Editing a minibinder against the BAH domain of human DNMT1

The target was a BAH domain of human DNA (cytosine-5)-methyltransferase 1, the enzyme that maintains DNA methylation patterns. The site combined exposed strand edges with a hydrophobic patch bordered by charged side chains.

Target sequence: HYRKYSDYIKGSNLDAPEPYRIGRIKEIFCPKKSNGRPNETDIKIRVNKFYRPENTHKSTPASYHADINLLYWSDEEAVVDFKAVQGRCTVEYGEDLPECVQVYSMGGPNRFYFLEAYNAKSKSFEDPP

Starting binder, 63 residues: MKEEEPLYEVEGNNIKPRPGISKEDEEAIKEFFRKRLDLPEDFDAPDLPAFVIFKEDEEEEEQ

Predicted complex (target, then binder):
């Protein structure tokens, strides 16, 4: 078994498709207000989606051995329901960490970092923004 | 494209309310975040966390 399960919120890495995404909320909006006040079901968020190593074009057995706390920044956006949010996490630029990424990752199961950006259209890794 | 102006916009690692947001909207969104993210009761409400774990679904198929 090449991946730690603890960094996914629920489900199994072995028997399920990618269970959860990591995102950075860019905007919160409410296109519809049924009674003049937002209901939770009316809330939408716009997020930048992060990529995991196994989600890139280099998805190989080695990708599943990669650090499960490692992400790639992406400009790819999606609009999702706020109710799809399962929890919060921490994402840091790895070069800004005061300690090495291994020490950082030991601080908790939902601590992620990135070192590069990923462009899925060109299938290339780029400098982070 | 957006049909409405956003109520909150990201700044760094946090999401901030837009200057023109109504108090009702701001309070509602803070409450939804507090409950959904299990934030402490004394959480500093002006800034909300921007990084989340979410489950993708197909919003337009919900009829």
């Amino acid at each position: 078994h090449y991946r730690k399960y603890s960094d996914y919120i629920k489900g199994s890495n072995l028997d399920a498709p990618e269970p959860y995404r990591i995102g950075r909320i860019k905007e919160i909006f409410c296109p519809k207000k049924s009674n003049g006040r937002p209901n939770e079901t009316d809330i939408k968020i716009r997020v930048n989606k992060f990529y995991r190593p196994e989600n890139t074009h280099k998805s190989t057995p080695a990708s599943y051995h990669a650090d499960i706390n490692l992400l790639y920044w992406s400009d790819e956006e999606a609009v999702v329901d706020f109710k799809a949010v399962q929890g919060r996490c921490t994402v840091e630029y790895g070069e800004d960490l005061p300690e090495c990424v291994q020490v950082y990752s030991m601080g908790g199961p939902n601590r992620f970092y990135f070192l590069e950006a990923y462009n899925a259209k060109s299938k290339s890794f780029e400098d982070p923004p | 494209m957006k049909e409405e102006e956003p109520l909150y916009e990201v700044e760094g690692n946090n999401i901030k309310p837009r200057p023109g947001i109504s108090k009702e909207d701001e309070e509602a969104i803070k409450e939804f975040f507090r409950k959904r993210l299990d934030l402490p009761e004394d959480f500093d409400a002006p800034d909300l966390p921007a990084f989340v774990i979410f489950k993708e679904d197909e919003e337009e198929e919900e009829q």

The binder's first strand paired with target Lys26 and Ile28, its third strand ran between target Arg21–Gly23 and Gln86–Cys89, and its helix covered target Ile43 and Phe82. All structures here, and all gains, losses and neutral effects, were computed rather than measured. Each trial edited the best binder so far, called the reference.

Trial 1 was Ile29Asp + Phe43Glu + Ala50Phe. Helical Ile29 touched target Ile28 and Ile43. In the binder's loops, Phe43 had no lasting contact, while Ala50 hydrogen-bonded to the backbone of target Ile25. Predicted affinity decreased sharply, and the edits were dropped. Asp29 formed a salt bridge with target Arg37, Glu43 remained unengaged, and Phe50 kept the backbone bond. Replacing a hydrophobic contact with a charge was the likeliest cost, though no edit was isolated.

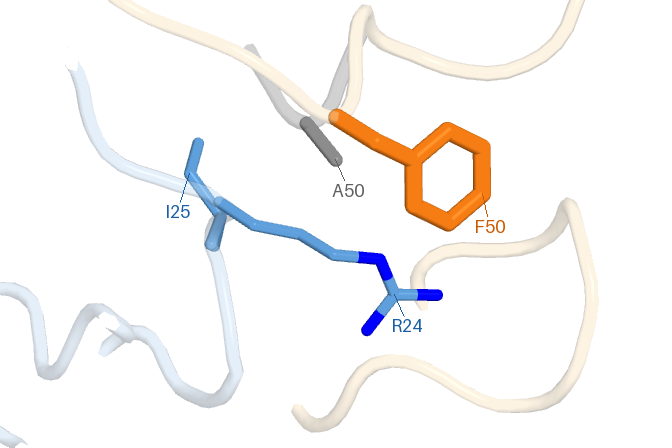
Ala50Phe near target Arg24 and Ile25, with the old side chain gray, the new one orange and target residues blue. Here and below, any dashes link polar atoms that lie close in one sampled model; a bond that most other predictions lack is treated as absent in the text.

Trial 2, Leu37Tyr, changed a helix residue resting against target Gly87 and Arg88. It was predicted to boost binding and entered the reference. Tyrosine kept those neighbors and added a backbone-mediated hydrogen bond with Arg88. Its broad ring may have suited the flat arginine side chain better than leucine did.

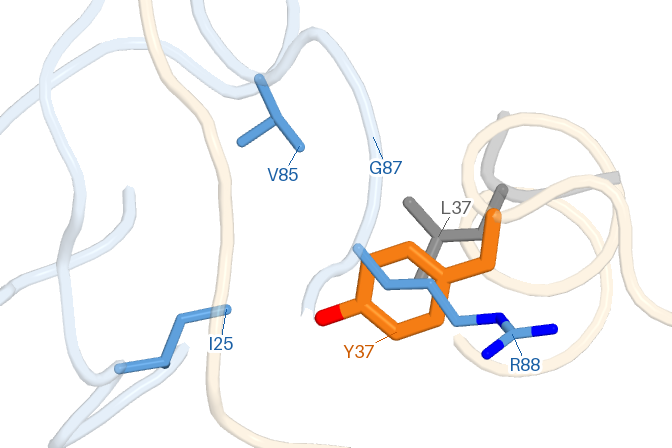
Leu37Tyr beside target Val85, Gly87 and Arg88.

In trial 3, Phe32Lys replaced a helix ring that met target Asn39, Glu40, Ile43 and Phe82. The edit was computed to be probably unfavorable and was set aside. Lysine reached all but Asn39, yet formed no salt bridge with Glu40. A flexible, charged chain presumably covered Ile43 and Phe82 less well.

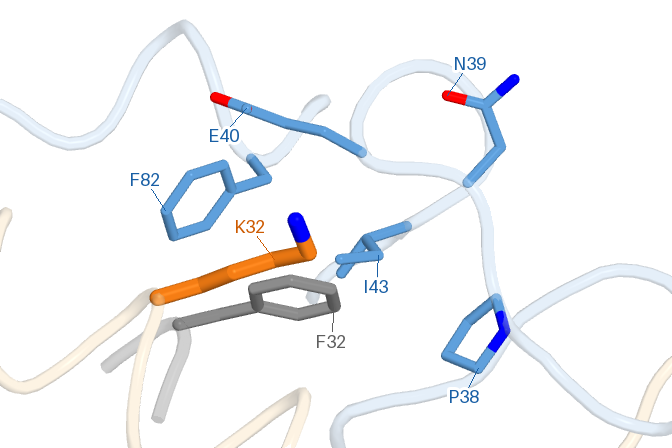
Phe32Lys among target Asn39, Glu40, Ile43 and Phe82.

Trial 4 combined Glu4Tyr + Glu9Arg + Val52Ile. On the first strand, Glu4 lay against target Phe29, Cys30 and Pro31, and Glu9 grazed target Lys26 and Glu27. Third-strand Val52 touched target Gly23, Ile25 and Val85. The calculation favored the set, which was carried forward. The new residues had the same partners, while binder Arg18 gained a salt bridge with target Glu27. Fuller packing or less negative charge near Glu27 could have contributed.

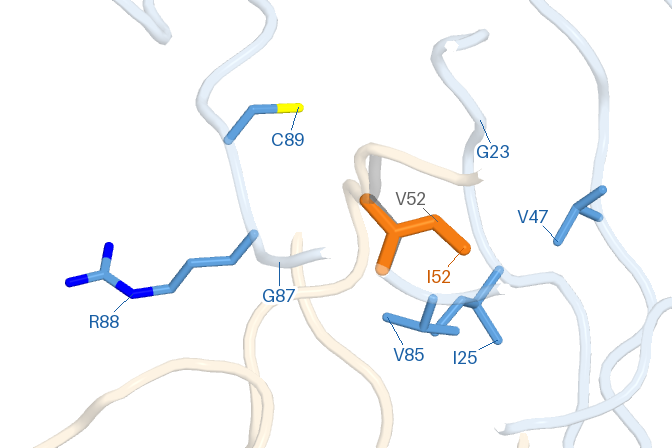
Val52Ile among target Gly23, Ile25, Val47 and Val85.

Trial 5 was Ala28Asp + Ile53Tyr + Lys55Ile. Helical Ala28 touched target Arg37 and Pro38, third-strand Ile53 met target Tyr20, Ile22, Cys89 and Asn110, and loop residue Lys55 lay along target Tyr20 and Gln86. The combination was predicted to diminish binding and was discarded. Asp28 bridged to Arg37 but left Pro38. Tyr53 left Tyr20, hydrogen-bonded to Asn110 and reached target Tyr5, Tyr8 and Phe112, while Ile55 retained the lysine's contacts. The extra contacts may not have repaid the cost of accommodating a charge or a bulky ring.

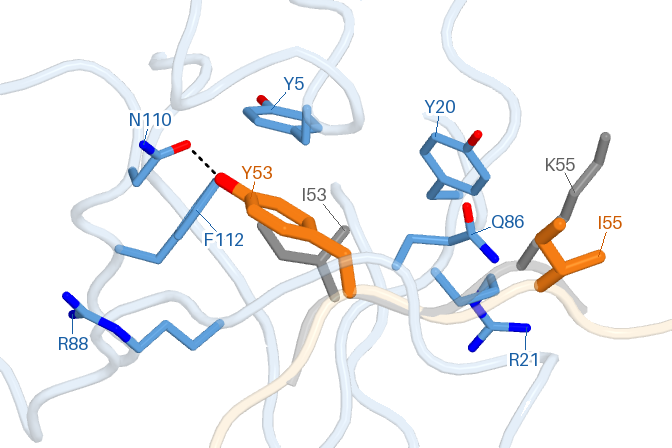
Ile53Tyr + Lys55Ile near target Tyr5, Tyr20, Gln86, Asn110 and Phe112.

Trial 6 made Lys55Ile alone, again beside target Tyr20 and Gln86. It was predicted to be harmless but offered no gain, so lysine stayed. Isoleucine preserved those contacts and the backbone bond to target Ala84. This suggested that the previous loss came from binder position 28, 53 or both.

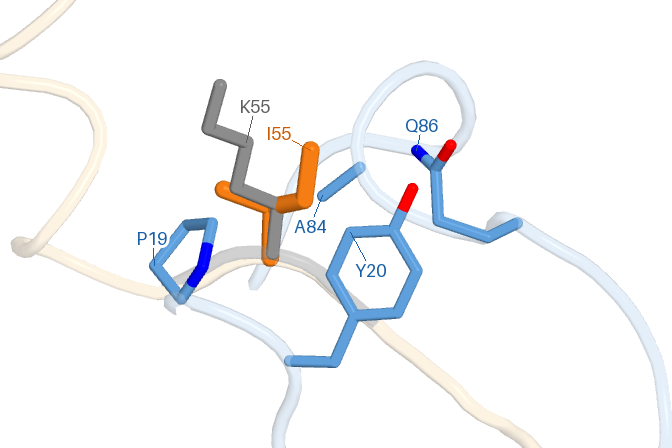
Lys55Ile beside target Tyr20, Ala84 and Gln86.

Trial 7 introduced Leu7Ser + Ile53Met + Phe54Trp. First-strand Leu7 touched target Phe29 and Cys30, and Ile53 sat by target Ile22 and Cys89. Next along the third strand, Phe54 covered target Arg21–Gly23, Val47, Lys49 and Val80. Predicted affinity increased, and this became the reference. Ser7 traded packing for a hydrogen bond to the backbone of target Ile28, Met53 added packing against target Gly87, and Trp54 extended to target Ala84. Either the polar bond or a closer hydrophobic fit might explain the gain.

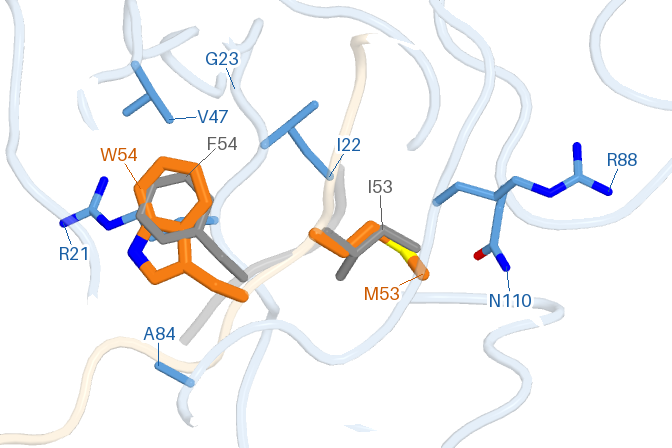
Ile53Met + Phe54Trp with target Arg21, Ile22, Val47, Ala84 and Asn110.

Trial 8, Phe32Leu, returned to the ring against target Asn39, Glu40, Ile43 and Phe82. The calculation slightly disfavored it, and phenylalanine remained. Leucine lost Ile43 but held the rest, so it apparently offered suitable chemistry with too little reach.

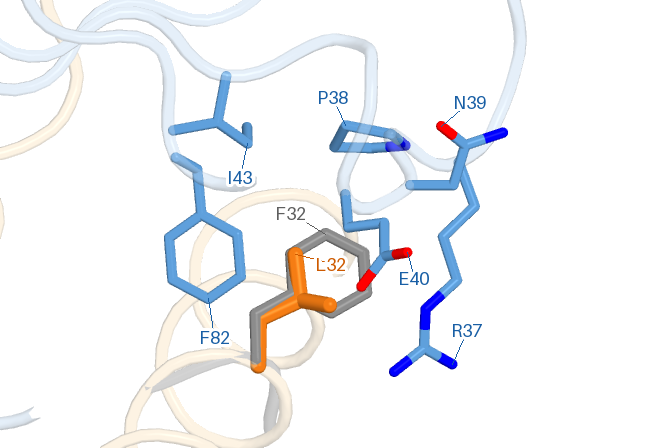
Phe32Leu among target Asn39, Glu40, Ile43 and Phe82.

Trial 9 was Phe32Leu + Met53Ile + Trp54Phe, at residues whose target partners included Ile43, Gly87 and Ala84, respectively. Predicted affinity was essentially unchanged, and the reference stood. Those packing contacts disappeared, although the strand's backbone bonds survived. The contacts did not explain this tolerance, which cautioned against crediting trial 7 to Met53 or Trp54.

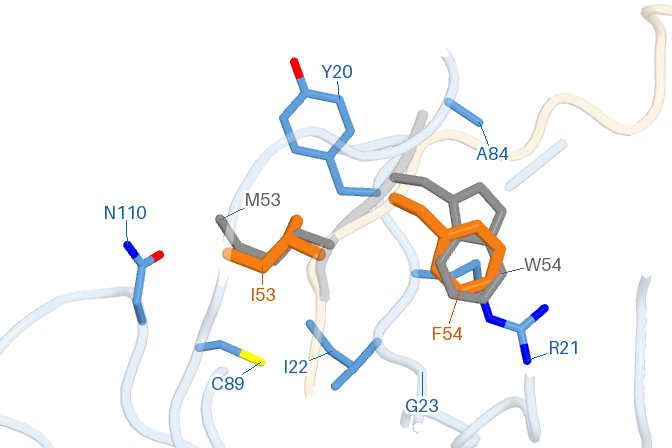
Met53Ile + Trp54Phe near target Tyr20, Ile22, Ala84 and Cys89.

Trial 10 joined Glu31Asp + Arg36Lys + Met53His. From the helix, Glu31 and Arg36 formed salt bridges with target Arg37 and Glu40, respectively, while Met53's partners included target Ile22, Cys89 and Asn110. The set was computed to be neutral and was not retained. Asp31 kept its bridge, and Lys36 lost its own but stayed against target Phe82 and Val85. His53 shifted toward target Gln86 and Arg88 with its backbone bonds intact. Neither the Glu40 bridge nor methionine appeared essential.

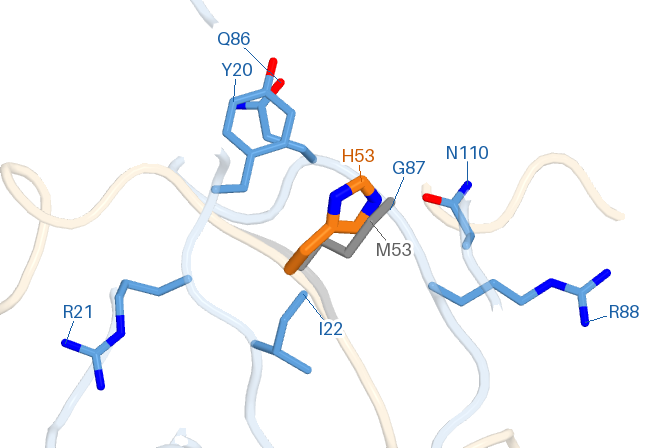
Met53His among target Tyr20, Ile22, Gln86, Gly87 and Arg88.

Trial 11 applied Tyr8Phe + Ile52Val + Trp54Phe. First-strand Tyr8 touched target Ile28, Ile52 met target Ile25 and Val85, and Trp54 reached target Ala84. Together the edits were predicted to be harmful, and none was kept. Phe8 and Val52 held those partners, with Val52 also brushing target Gly23, whereas Phe54 lost Ala84. Since Phe54 had been tolerated in trial 9, the cost may have lain at position 8 or 52, or in shrinking several side chains together.

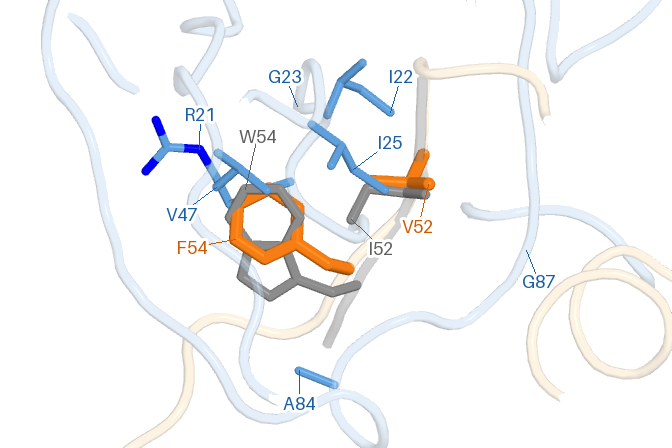
Ile52Val + Trp54Phe near target Gly23, Ile25, Val47 and Ala84.

In trial 12, Ile29Val altered the helix residue nestled against target Ile28, Cys30 and Ile43. Predicted affinity decreased, so isoleucine stayed. Valine, shorter by a carbon, reached only Ile28. Together with trial 1, this suggested that the patch needed both hydrophobicity and sufficient length.

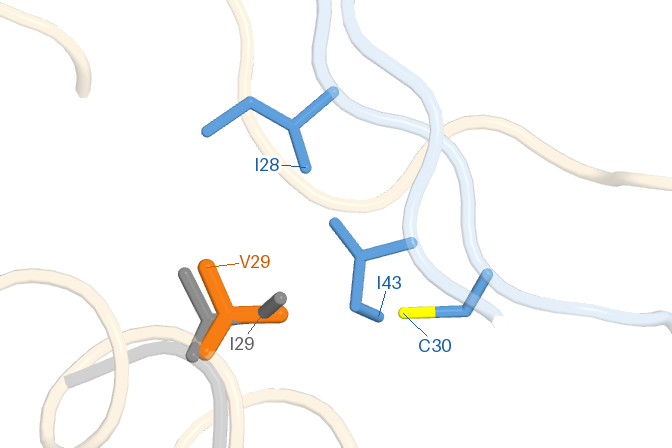
Ile29Val beside target Ile28, Cys30 and Ile43.

Trial 13, Glu3Gly, changed a loop residue whose backbone paired with target Lys32. It was predicted to be slightly helpful and was adopted. Glycine kept the bond, and binder Met1 gained contact with target Lys44. Added flexibility perhaps let the binder's N-terminus settle against the target.

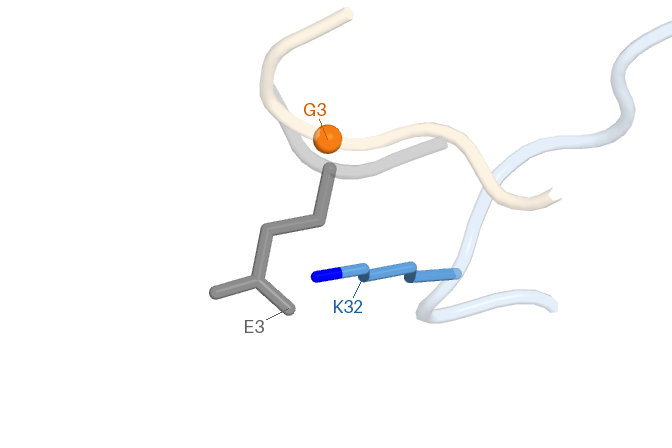
Glu3Gly beside target Lys32.

Trial 14 was Lys55Phe, at the loop position touching target Tyr20 and Gln86. Predicted affinity hardly moved, and the edit was left out. The ring kept those neighbors and the backbone bond to target Ala84, and also reached target Glu18. As with isoleucine, side-chain identity seemed to matter little here.

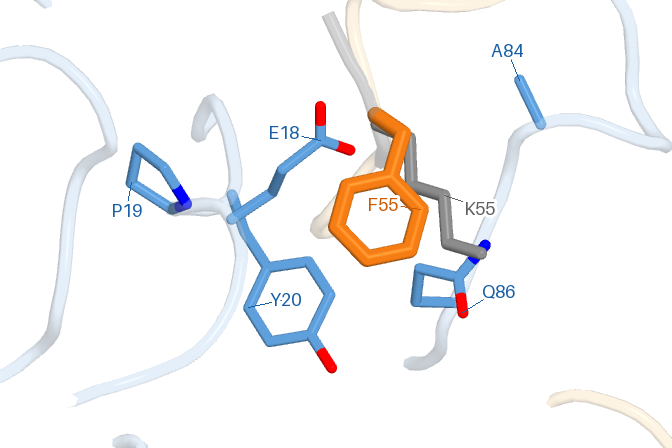
Lys55Phe near target Glu18, Tyr20, Ala84 and Gln86.

The best design came from trial 13 and was strongly favored over the start by the calculation. It carried Glu3Gly + Glu4Tyr + Leu7Ser + Glu9Arg + Leu37Tyr + Val52Ile + Ile53Met + Phe54Trp.

Final binder: MKGYEPSYRVEGNNIKPRPGISKEDEEAIKEFFRKRYDLPEDFDAPDLPAFIMWKEDEEEEEQ

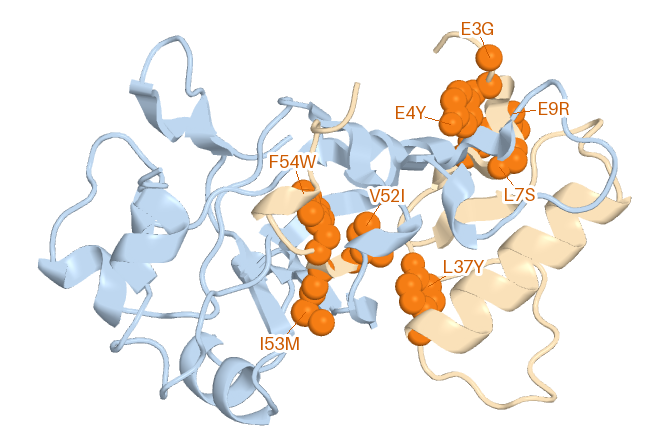
The final complex, with the target pale blue, the binder pale orange and side chains differing from the start as orange spheres.

Overall, the predictions favored a binder whose first and third strands paired with the target backbone, with hydrophobic helix residues covering target Ile28, Ile43 and Phe82. Single edits supported isoleucine at binder position 29, tyrosine at 37 and, more weakly, phenylalanine at 32 and glycine at 3. Binder Phe33 and Phe51 also supplied hydrophobic contacts but were never varied. Binder Tyr4, Ser7, Arg9, Ile52, Met53 and Trp54 were favored only in groups. Position 54 was always aromatic, while 53 and 55 accepted varied side chains.

The predictions argued against shortening Ile29, probably against charge at binder positions 29 and 32, and against combining Asp28 with Tyr53. A new salt bridge to target Arg37, or a wider spread of contacts, was no guarantee of higher predicted affinity.